Student: A phenylalanine sits on a strand at this site, among hydrophobic and acidic neighbours. It belongs to our target, a DUF2170 family protein from Halomonas: MTSITSIKNDIAEHVMWNLDLQHDCIRITNDDEIDVYLAHHGHQIIIESLLFESDAVIDSASLNDHILRTHQLLPLSSVGIKNIGGVDYYIAFGALSSTSSSQDIIHEIDVLMSNIPKFVSAYSDHIRVGEPA

The starting nanobody is: QVQLQESGGGLVQSGGSLRLSCAASRNWYLYYPVGWYRQAPGNQRELVASIRGGGRTNYVDSVKGRFTISRDIAENTVYLQMNSLNPEDTAVYYCKGDAFLNARHYSYWGKGTQVTVSS

The predicted pose of the binder on its target:
């Protein structure tokens, strides 16, 4: 089984990202300050990033239907909801086998980071932003 | 940190046209809604036009039929095409965009571009 520390060391040799080992994950931050969290769970590596809190959503049923119909249009990344510290977040994430190469892991992270602004933009009509329409 | 940059302002004769552009200063994409605002001397800044993520547009009545907001998603740029300009359109035009980063909401304003319409 690949350890989280081993994954961090392997990735660090090949990237310019900031890697911060936390309790049970790696926080990965790029130059645009996008945070991606990498965790190793058994046979799977999960990478994920926060999009927005559920509180920011005008009509969650409408947004959820739209997400389910559209999130697969962006490569390698999916959208879901995760409870973190008692707060529900919409997240973008990817999943890999724990046996994946460092190159595959780096590619997945790079794609996720590029998809974050695209997901936010695609779903922005459902988000409360305080401006009159 | 994302910064917005307006361009395309200038001096134009009444009845003329200008196209304003609003682009992000980094590789970040503009996040919607994106709005064009204007401020003439002595007035409050007012919304002129906006475009949302799904492409829906909104205009203040005084510019309907004359101004068109549009976007180029690939270039991360929002445009304001201003036709049939009159001296009352003279103002500094500002772009405003909204974004979420790591689930936090941010609003960004450009520095503004002057539009002057001569009679």
């Amino acid at each position: 089984m690949t350890s989280i520390t081993s994954i961090k060391n392997d990735i660090a040799e090949h990237v310019m990202w900031n890697l911060d080992l936390q309790h049970d994950c790696i926080r990965i931050t790029n130059d645009d300050e996008i945070d991606v969290y990498l965790a190793h769970h058994g046979h799977q590596i999960i990478i994920e990033s926060l999009l927005f809190e559920s509180d920011a959503v005008i009509d969650s049923a409408s947004l959820n239907d739209h997400i389910l119909r559209t999130h697969q249009l962006l490569p390698l990344s999916s959208v879901g909801i995760k409870n973190i510290g008692g707060v529900d977040y919409y997240i973008a994430f990817g999943a890999l086998s724990s046996t994946s190469s460092s190159q595959d892991i780096i590619h997945e992270i790079d794609v996720l980071m590029s998809n974050i602004p695209k997901f936010v933009s695609a779903y922005s009509d459902h988000i409360r932003v305080g401006e009159p329409a | 940190q994302v910064q917005l940059q307006e361009s395309g302002g200038g001096l134009v004769q009444s009845g003329g046209s200008l196209r304003l552009s609003c682009a992000a200063s980094r590789n970040w994409y503009l996040y919607y809604p994106v709005g064009w605002y204007r401020q003439a001397p002595g007035n409050q800044r007012e919304l002129v036009a906006s475009i949302r993520g799904g492409g829906r547009t909104n205009y203040v009545d005084s510019v309907k039929g004359r101004f068109t907001i549009s976007r180029d998603i690939a270039e991360n740029t929002v445009y304001l095409q201003m036709n049939s300009l009159n001296p009352e359109d003279t103002a500094v035009y500002y772009c405003k965009g909204d974004a979420f980063l790591n689930a936090r909401h941010y609003s960004y304003w450009g520095k503004g571009t002057q539009v002057t319409v001569s009679s």

Tutor: Both the structures and the binding effects are predictions, so they may be mistaken. Numbering runs sequentially along each chain, with no antibody scheme. Substitutions are always in the binder, and the residues they contact are the target's.

Student: In CDR3, Leu101 rests against the target's Glu33 and Ile34. Does Leu101Ser favour binding or disfavour it?

Tutor: It strongly disfavours predicted binding, and no reliable pose emerges. Serine is probably too small and polar to cover that strand.

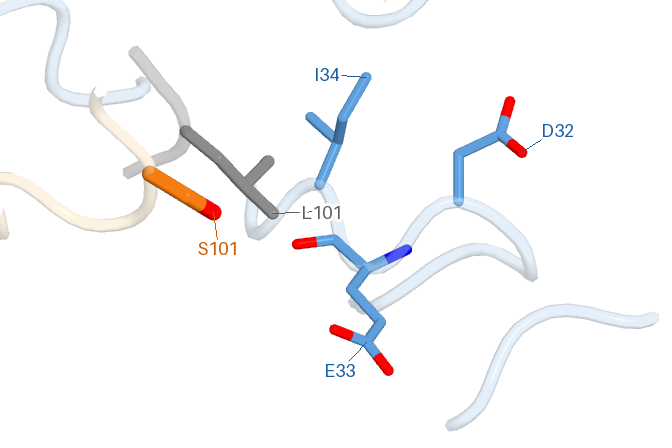
Leu101Ser near Asp32, Glu33 and Ile34, with the old side chain gray, the new one orange and target residues blue. Throughout, dashed lines are the polar contacts of just the one model drawn; a bond that most other predictions lack is treated as absent in the text.

Student: Arg26 forms a salt bridge with the target's Asp32, while Leu30 and Lys96 have no lasting contacts. What's the verdict on Arg26Ser/Leu30Ser/Lys96Asp?

Tutor: Much weaker predicted binding, with no dependable placement. Losing positive charge near an acidic site may hurt, but the substitutions can't be judged separately.

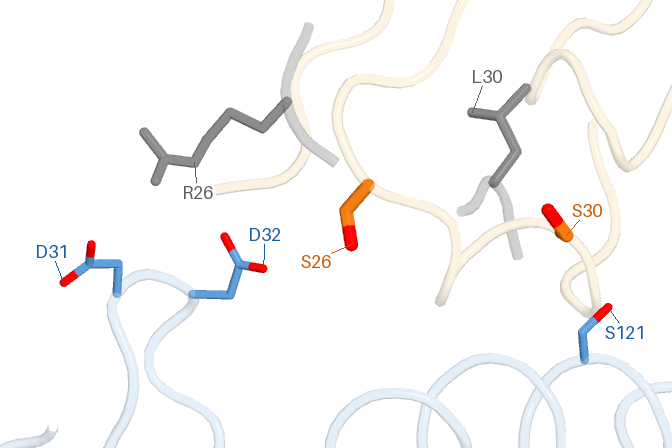
Arg26Ser and Leu30Ser overlaid on the earlier pose, with target Asp31, Asp32 and Ser121.

Student: Tyr29 touches Pro117, Asp98 touches Val129, and Leu101 covers Glu33 and Ile34. Does Tyr29Arg/Asp98Asn/Leu101Ser impair binding?

Tutor: Yes, severely in the prediction, and the pose is uncertain. Leu101Ser is damaging alone and could be explanation enough.

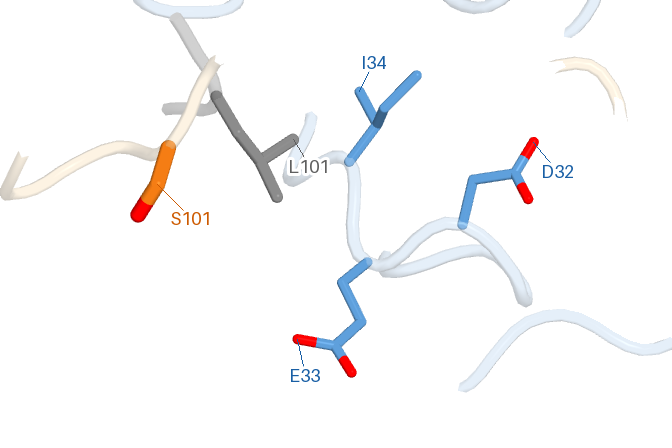
Leu101Ser overlaid on the earlier pose, with target Asp32, Glu33 and Ile34.

Student: Pro33 in CDR1 lies against Val129. Is Pro33Val an upgrade or a downgrade?

Tutor: A predicted upgrade, so it becomes the incumbent, the design that candidates build on. Valine only grazes Val129, but the binder's Leu30 now reaches Pro117, and its Tyr32 meets Ser124 and Ile127. Removing proline may let the loop settle differently.

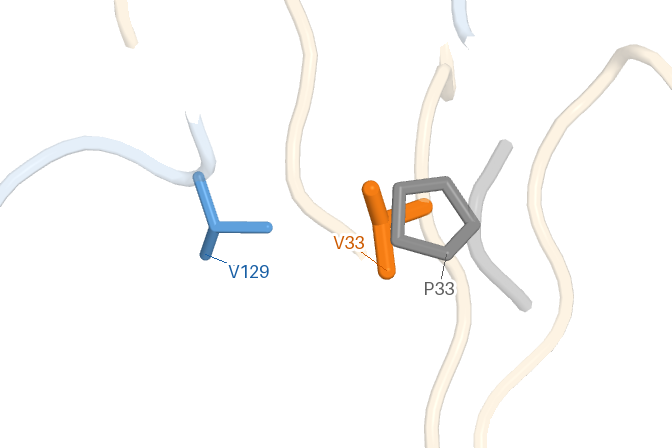
Pro33Val beside target Val129.

Student: Tyr29 leans on Pro117. Does Tyr29Asn favour binding or disfavour it?

Tutor: Neither, the prediction suggests, so the incumbent stays. Asparagine still meets Pro117, although Leu30 loses that contact. The aromatic ring seems dispensable.

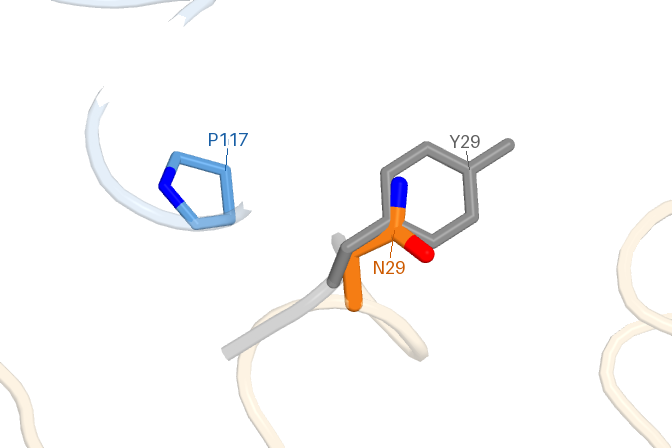
Tyr29Asn beside target Pro117.

Student: Arg26 now hydrogen-bonds to Asp31's backbone and touches Asp32. Tyr29 meets Pro117, and Leu101 meets Glu33 and Ile34. What's the verdict on Arg26Thr/Tyr29Trp/Leu101Tyr?

Tutor: Very unfavourable for modelled binding. The pose shifts, Thr26 and Trp29 hold no contacts, and Tyr101 merely brushes the target. CDR3 gains backbone hydrogen bonds to Leu50 and Leu51, but the binder's Leu30 and Tyr32 let go, apparently a poor trade.

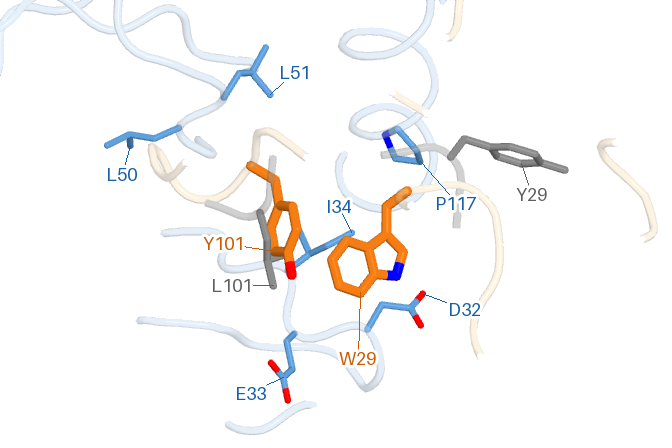
Leu101Tyr and Tyr29Trp with target Glu33, Ile34, Leu50, Leu51 and Pro117.

Student: Ala103 nestles among Leu50, Tyr89 and that phenylalanine, Phe52. Does Ala103Arg impair binding?

Tutor: Yes, predicted binding suffers greatly, and no convincing complex forms. A hydrophobic recess that suits a methyl group probably cannot hold a long, charged side chain.

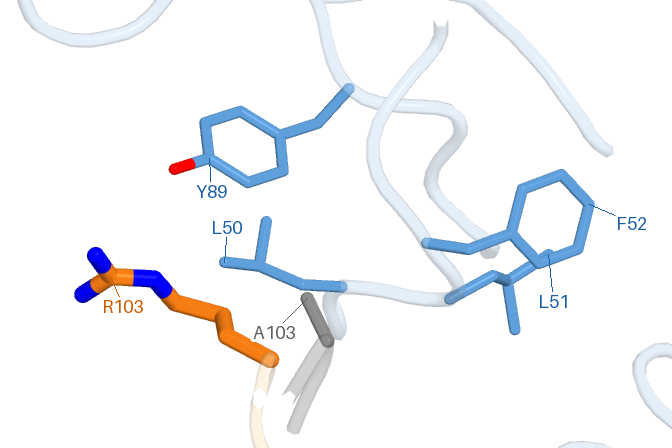
Ala103Arg with target Leu50, Phe52 and Tyr89.

Student: Arg52 in CDR2 hydrogen-bonds to the backbones of Ser124 and Ile127 and lies against Asp125. Is Arg52Leu an upgrade or a downgrade?

Tutor: A sideways move in predicted binding, and it isn't kept. Leucine retains the Asp125 contact, while the binder's Tyr32 gains Val120, perhaps offsetting the lost hydrogen bonds.

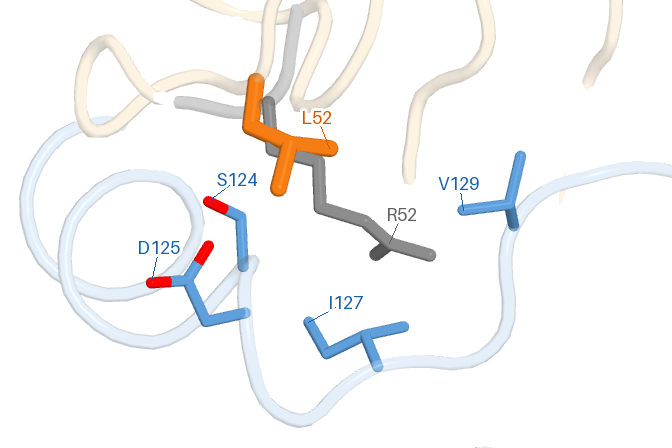
Arg52Leu with target Ser124, Asp125 and Ile127.

Student: Asp98 only skims Val129 in the incumbent. Does Asp98Leu favour binding or disfavour it?

Tutor: Neither, as computed, so aspartate stays. Leucine sits against Val129, and the binder's His105 gains Gly130 and Pro132. The contacts don't explain why this brings no benefit.

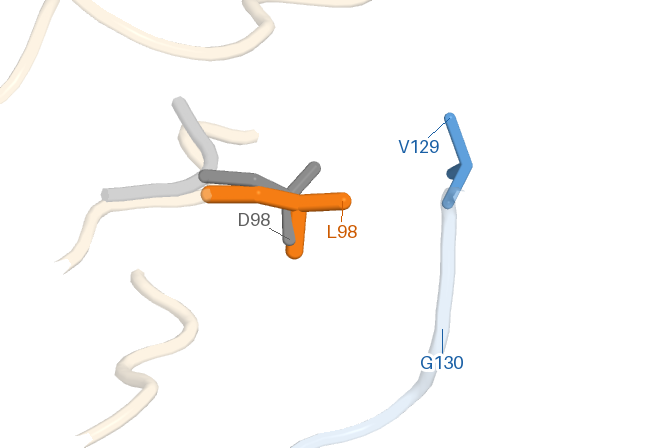
Asp98Leu with target Val129 and Gly130.

Student: Gly53's backbone hydrogen-bonds to Ser121 and Ser124. What's the verdict on Gly53Leu?

Tutor: Unfavourable, with weaker predicted binding. Leucine touches Pro117 and Ser121, but those hydrogen bonds vanish, as does the one from the binder's Gly54 to Ser121. A side chain here probably holds the loop off the helix.

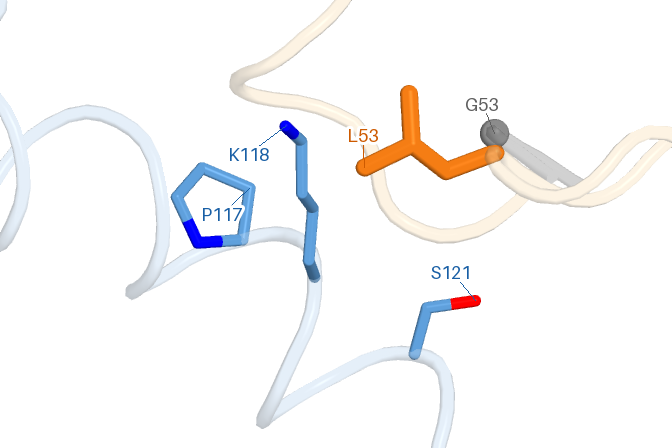
Gly53Leu with target Pro117, Lys118 and Ser121, the old binder overlaid on the new pose.

Student: Back to Leu101, on Glu33 and Ile34. Does Leu101Tyr alone impair binding?

Tutor: Yes, modelled binding is impaired. Tyrosine keeps only Ile34. Despite some gains elsewhere, the binder's Asn102 loses a hydrogen bond to Asp35, and its Ala103 leaves Phe52. The bulkier ring may displace its neighbours.

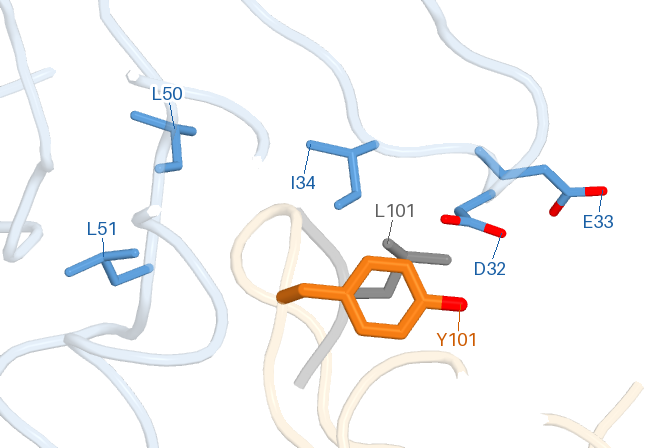
Leu101Tyr with target Glu33, Ile34 and Leu50.

Student: Asn102 hydrogen-bonds to the backbones of Glu33 and Asp35, and to Asp35's side chain. Is Asn102Trp an upgrade or a downgrade?

Tutor: A large predicted downgrade, without a trustworthy pose. Asparagine's compact amide both donates and accepts hydrogen bonds, a role tryptophan is unlikely to fill.

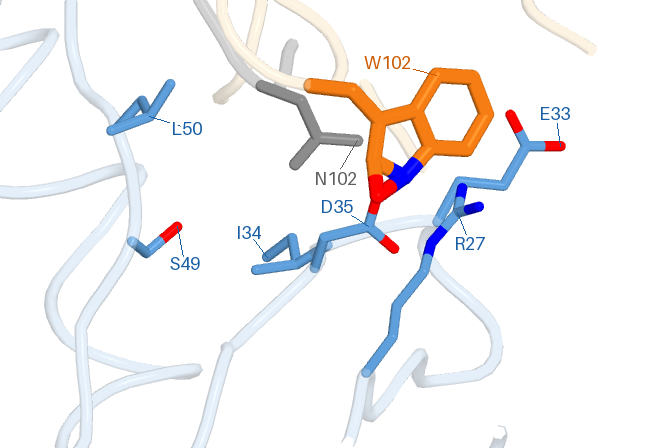
Asn102Trp with target Glu33, Ile34 and Asp35.

Student: Arg26 contacts Asp31 and Asp32; Arg52 contacts Ser124, Asp125 and Ile127; Leu101 contacts Glu33 and Ile34. Does Arg26Ala/Arg52Asn/Leu101Phe favour binding or disfavour it?

Tutor: It heavily disfavours computed binding. Asn52 hydrogen-bonds to Asp125, but Ala26 disengages, Phe101 just grazes Asp32, and Gly54 loses its bond to Ser121. Losing leucine plausibly contributes, though this candidate doesn't isolate it.

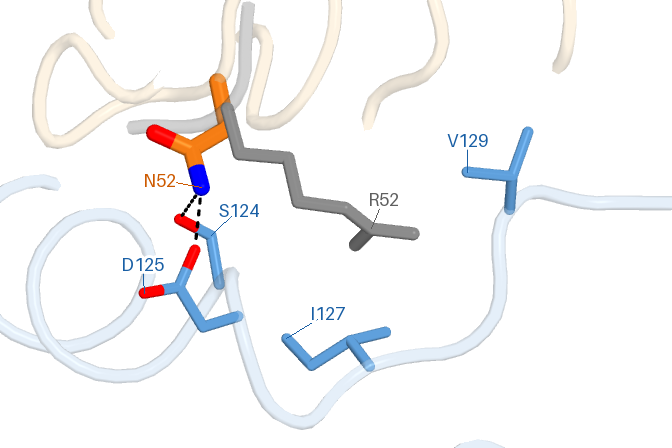
Arg52Asn with target Ser124, Asp125 and Ile127.

Student: The binder's Tyr32 rests on Ser124 and Ile127 and hydrogen-bonds to Arg128's backbone. What's the verdict on Tyr32Pro?

Tutor: Favourable, with stronger predicted binding, so it joins Val33 in the incumbent. Proline meets Val120 and its backbone bonds to Ser124. CDR2 gains hydrogen bonds to Asp125 and Val129 while losing one to Ser121. Proline may steady CDR1 in a shape that helps both loops fit.

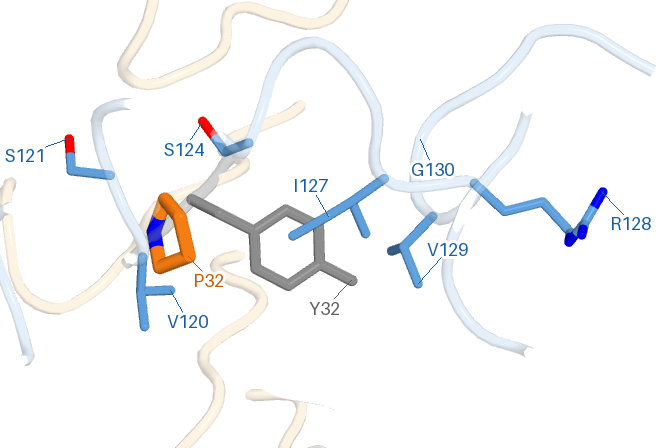
Tyr32Pro with target Val120, Ser124, Ile127 and Arg128.

Student: Tyr29 touches Pro117, and Gly54's backbone bonds to Ser121 and Asp125. Arg56 bonds to Asp125 and forms a salt bridge with Glu131. Does Tyr29Leu/Gly54Ser/Arg56Thr impair binding?

Tutor: No, it improves predicted binding and becomes the incumbent. Leu29 has no stable contact and the salt bridge goes, but Ser54 and Thr56 both hydrogen-bond to Asp125, while Ser54's backbone engages Ser121 and Ser124. CDR1's contacts also rearrange. Short hydroxyl side chains probably suit that carboxylate, though no single substitution can take the credit.

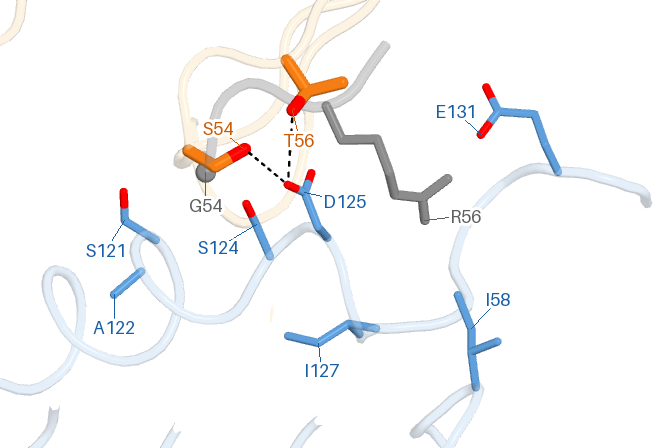
Gly54Ser and Arg56Thr with target Ser121, Ser124, Asp125 and Glu131.

Student: Pro32 now lies against Val120, Ser124 and Ile127, His105 touches Val129, and Ser107 has no regular partner. Is Pro32Phe/His105Arg/Ser107Ile an upgrade or a downgrade?

Tutor: Neither in the prediction, so the incumbent holds. Phe32 keeps Ser124 and Ile127, Arg105 bonds to Arg128's backbone, and Ile107 brushes Glu131. CDR1 loses contacts with Asp32 and Ser121, so gains and losses may cancel.

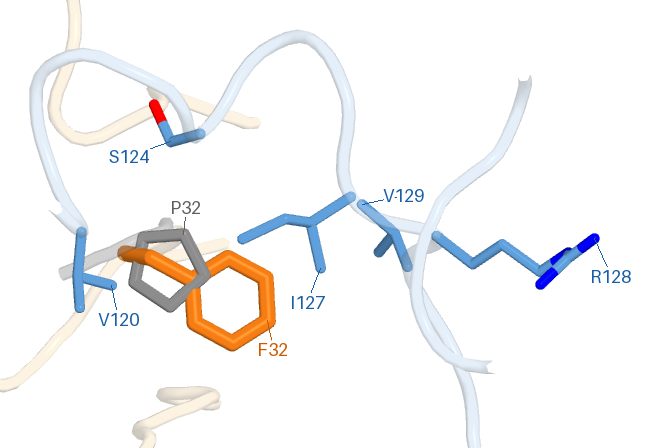
Pro32Phe with target Val120, Ser124 and Ile127.

Student: Phe100 sits against the target's Phe52, Ala56, Ile127 and Val129. Does Phe100Leu favour binding or disfavour it?

Tutor: Neither, it seems: expected binding is about the same, and phenylalanine stays. Leucine still reaches Phe52 and Ile127, which may be the essential part of that patch.

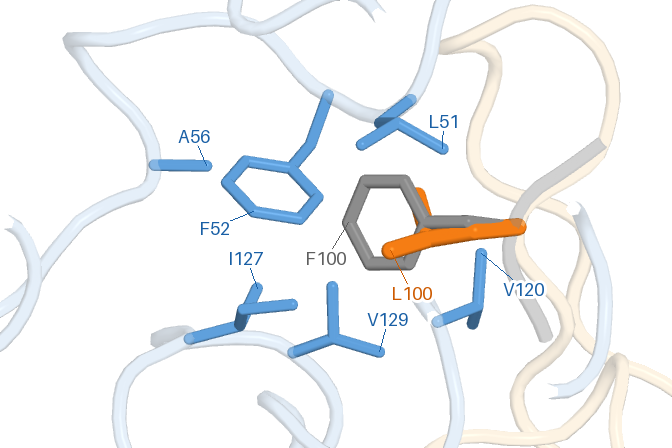
Phe100Leu with target Phe52, Ala56, Ile127 and Val129.

Student: Which design comes out best overall?

Tutor: The one carrying Tyr29Leu/Tyr32Pro/Pro33Val/Gly54Ser/Arg56Thr. It is predicted to bind far better than the start, with a confidently modelled interface: QVQLQESGGGLVQSGGSLRLSCAASRNWLLYPVVGWYRQAPGNQRELVASIRGSGTTNYVDSVKGRFTISRDIAENTVYLQMNSLNPEDTAVYYCKGDAFLNARHYSYWGKGTQVTVSS

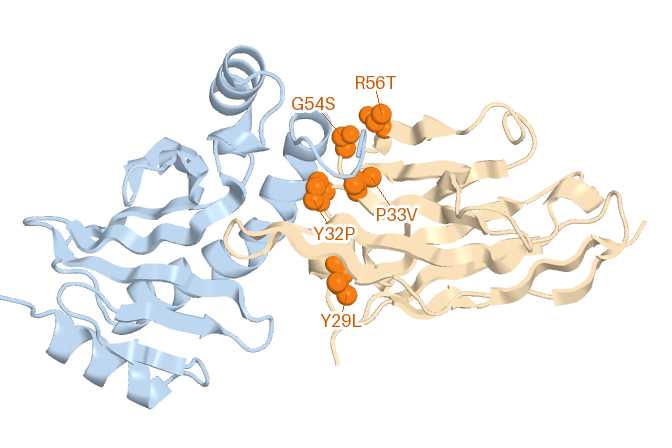
The whole final complex, with the target pale blue, the binder pale orange and side chains that differ from the start as orange spheres.

Student: So what does this target want from a binder?

Tutor: The predictions favour a CDR3 closely fitted to the target's strands: leucine at 101 against Glu33 and Ile34, asparagine at 102 bonding to Glu33 and Asp35, and a small alanine at 103 among Leu50, Phe52 and Tyr89. Position 100 accepts either phenylalanine or leucine against Phe52.

Along the target's helix, they favour proline at binder position 32 with valine at 33, glycine at 53 for a close backbone approach, and serine and threonine at 54 and 56 near Asp125, although that pair is assessed only together with Leu29. Binder positions 29, 52 and 98 look more tolerant. The predictions argue against serine or tyrosine at 101 and bulky side chains at 53, 102 or 103.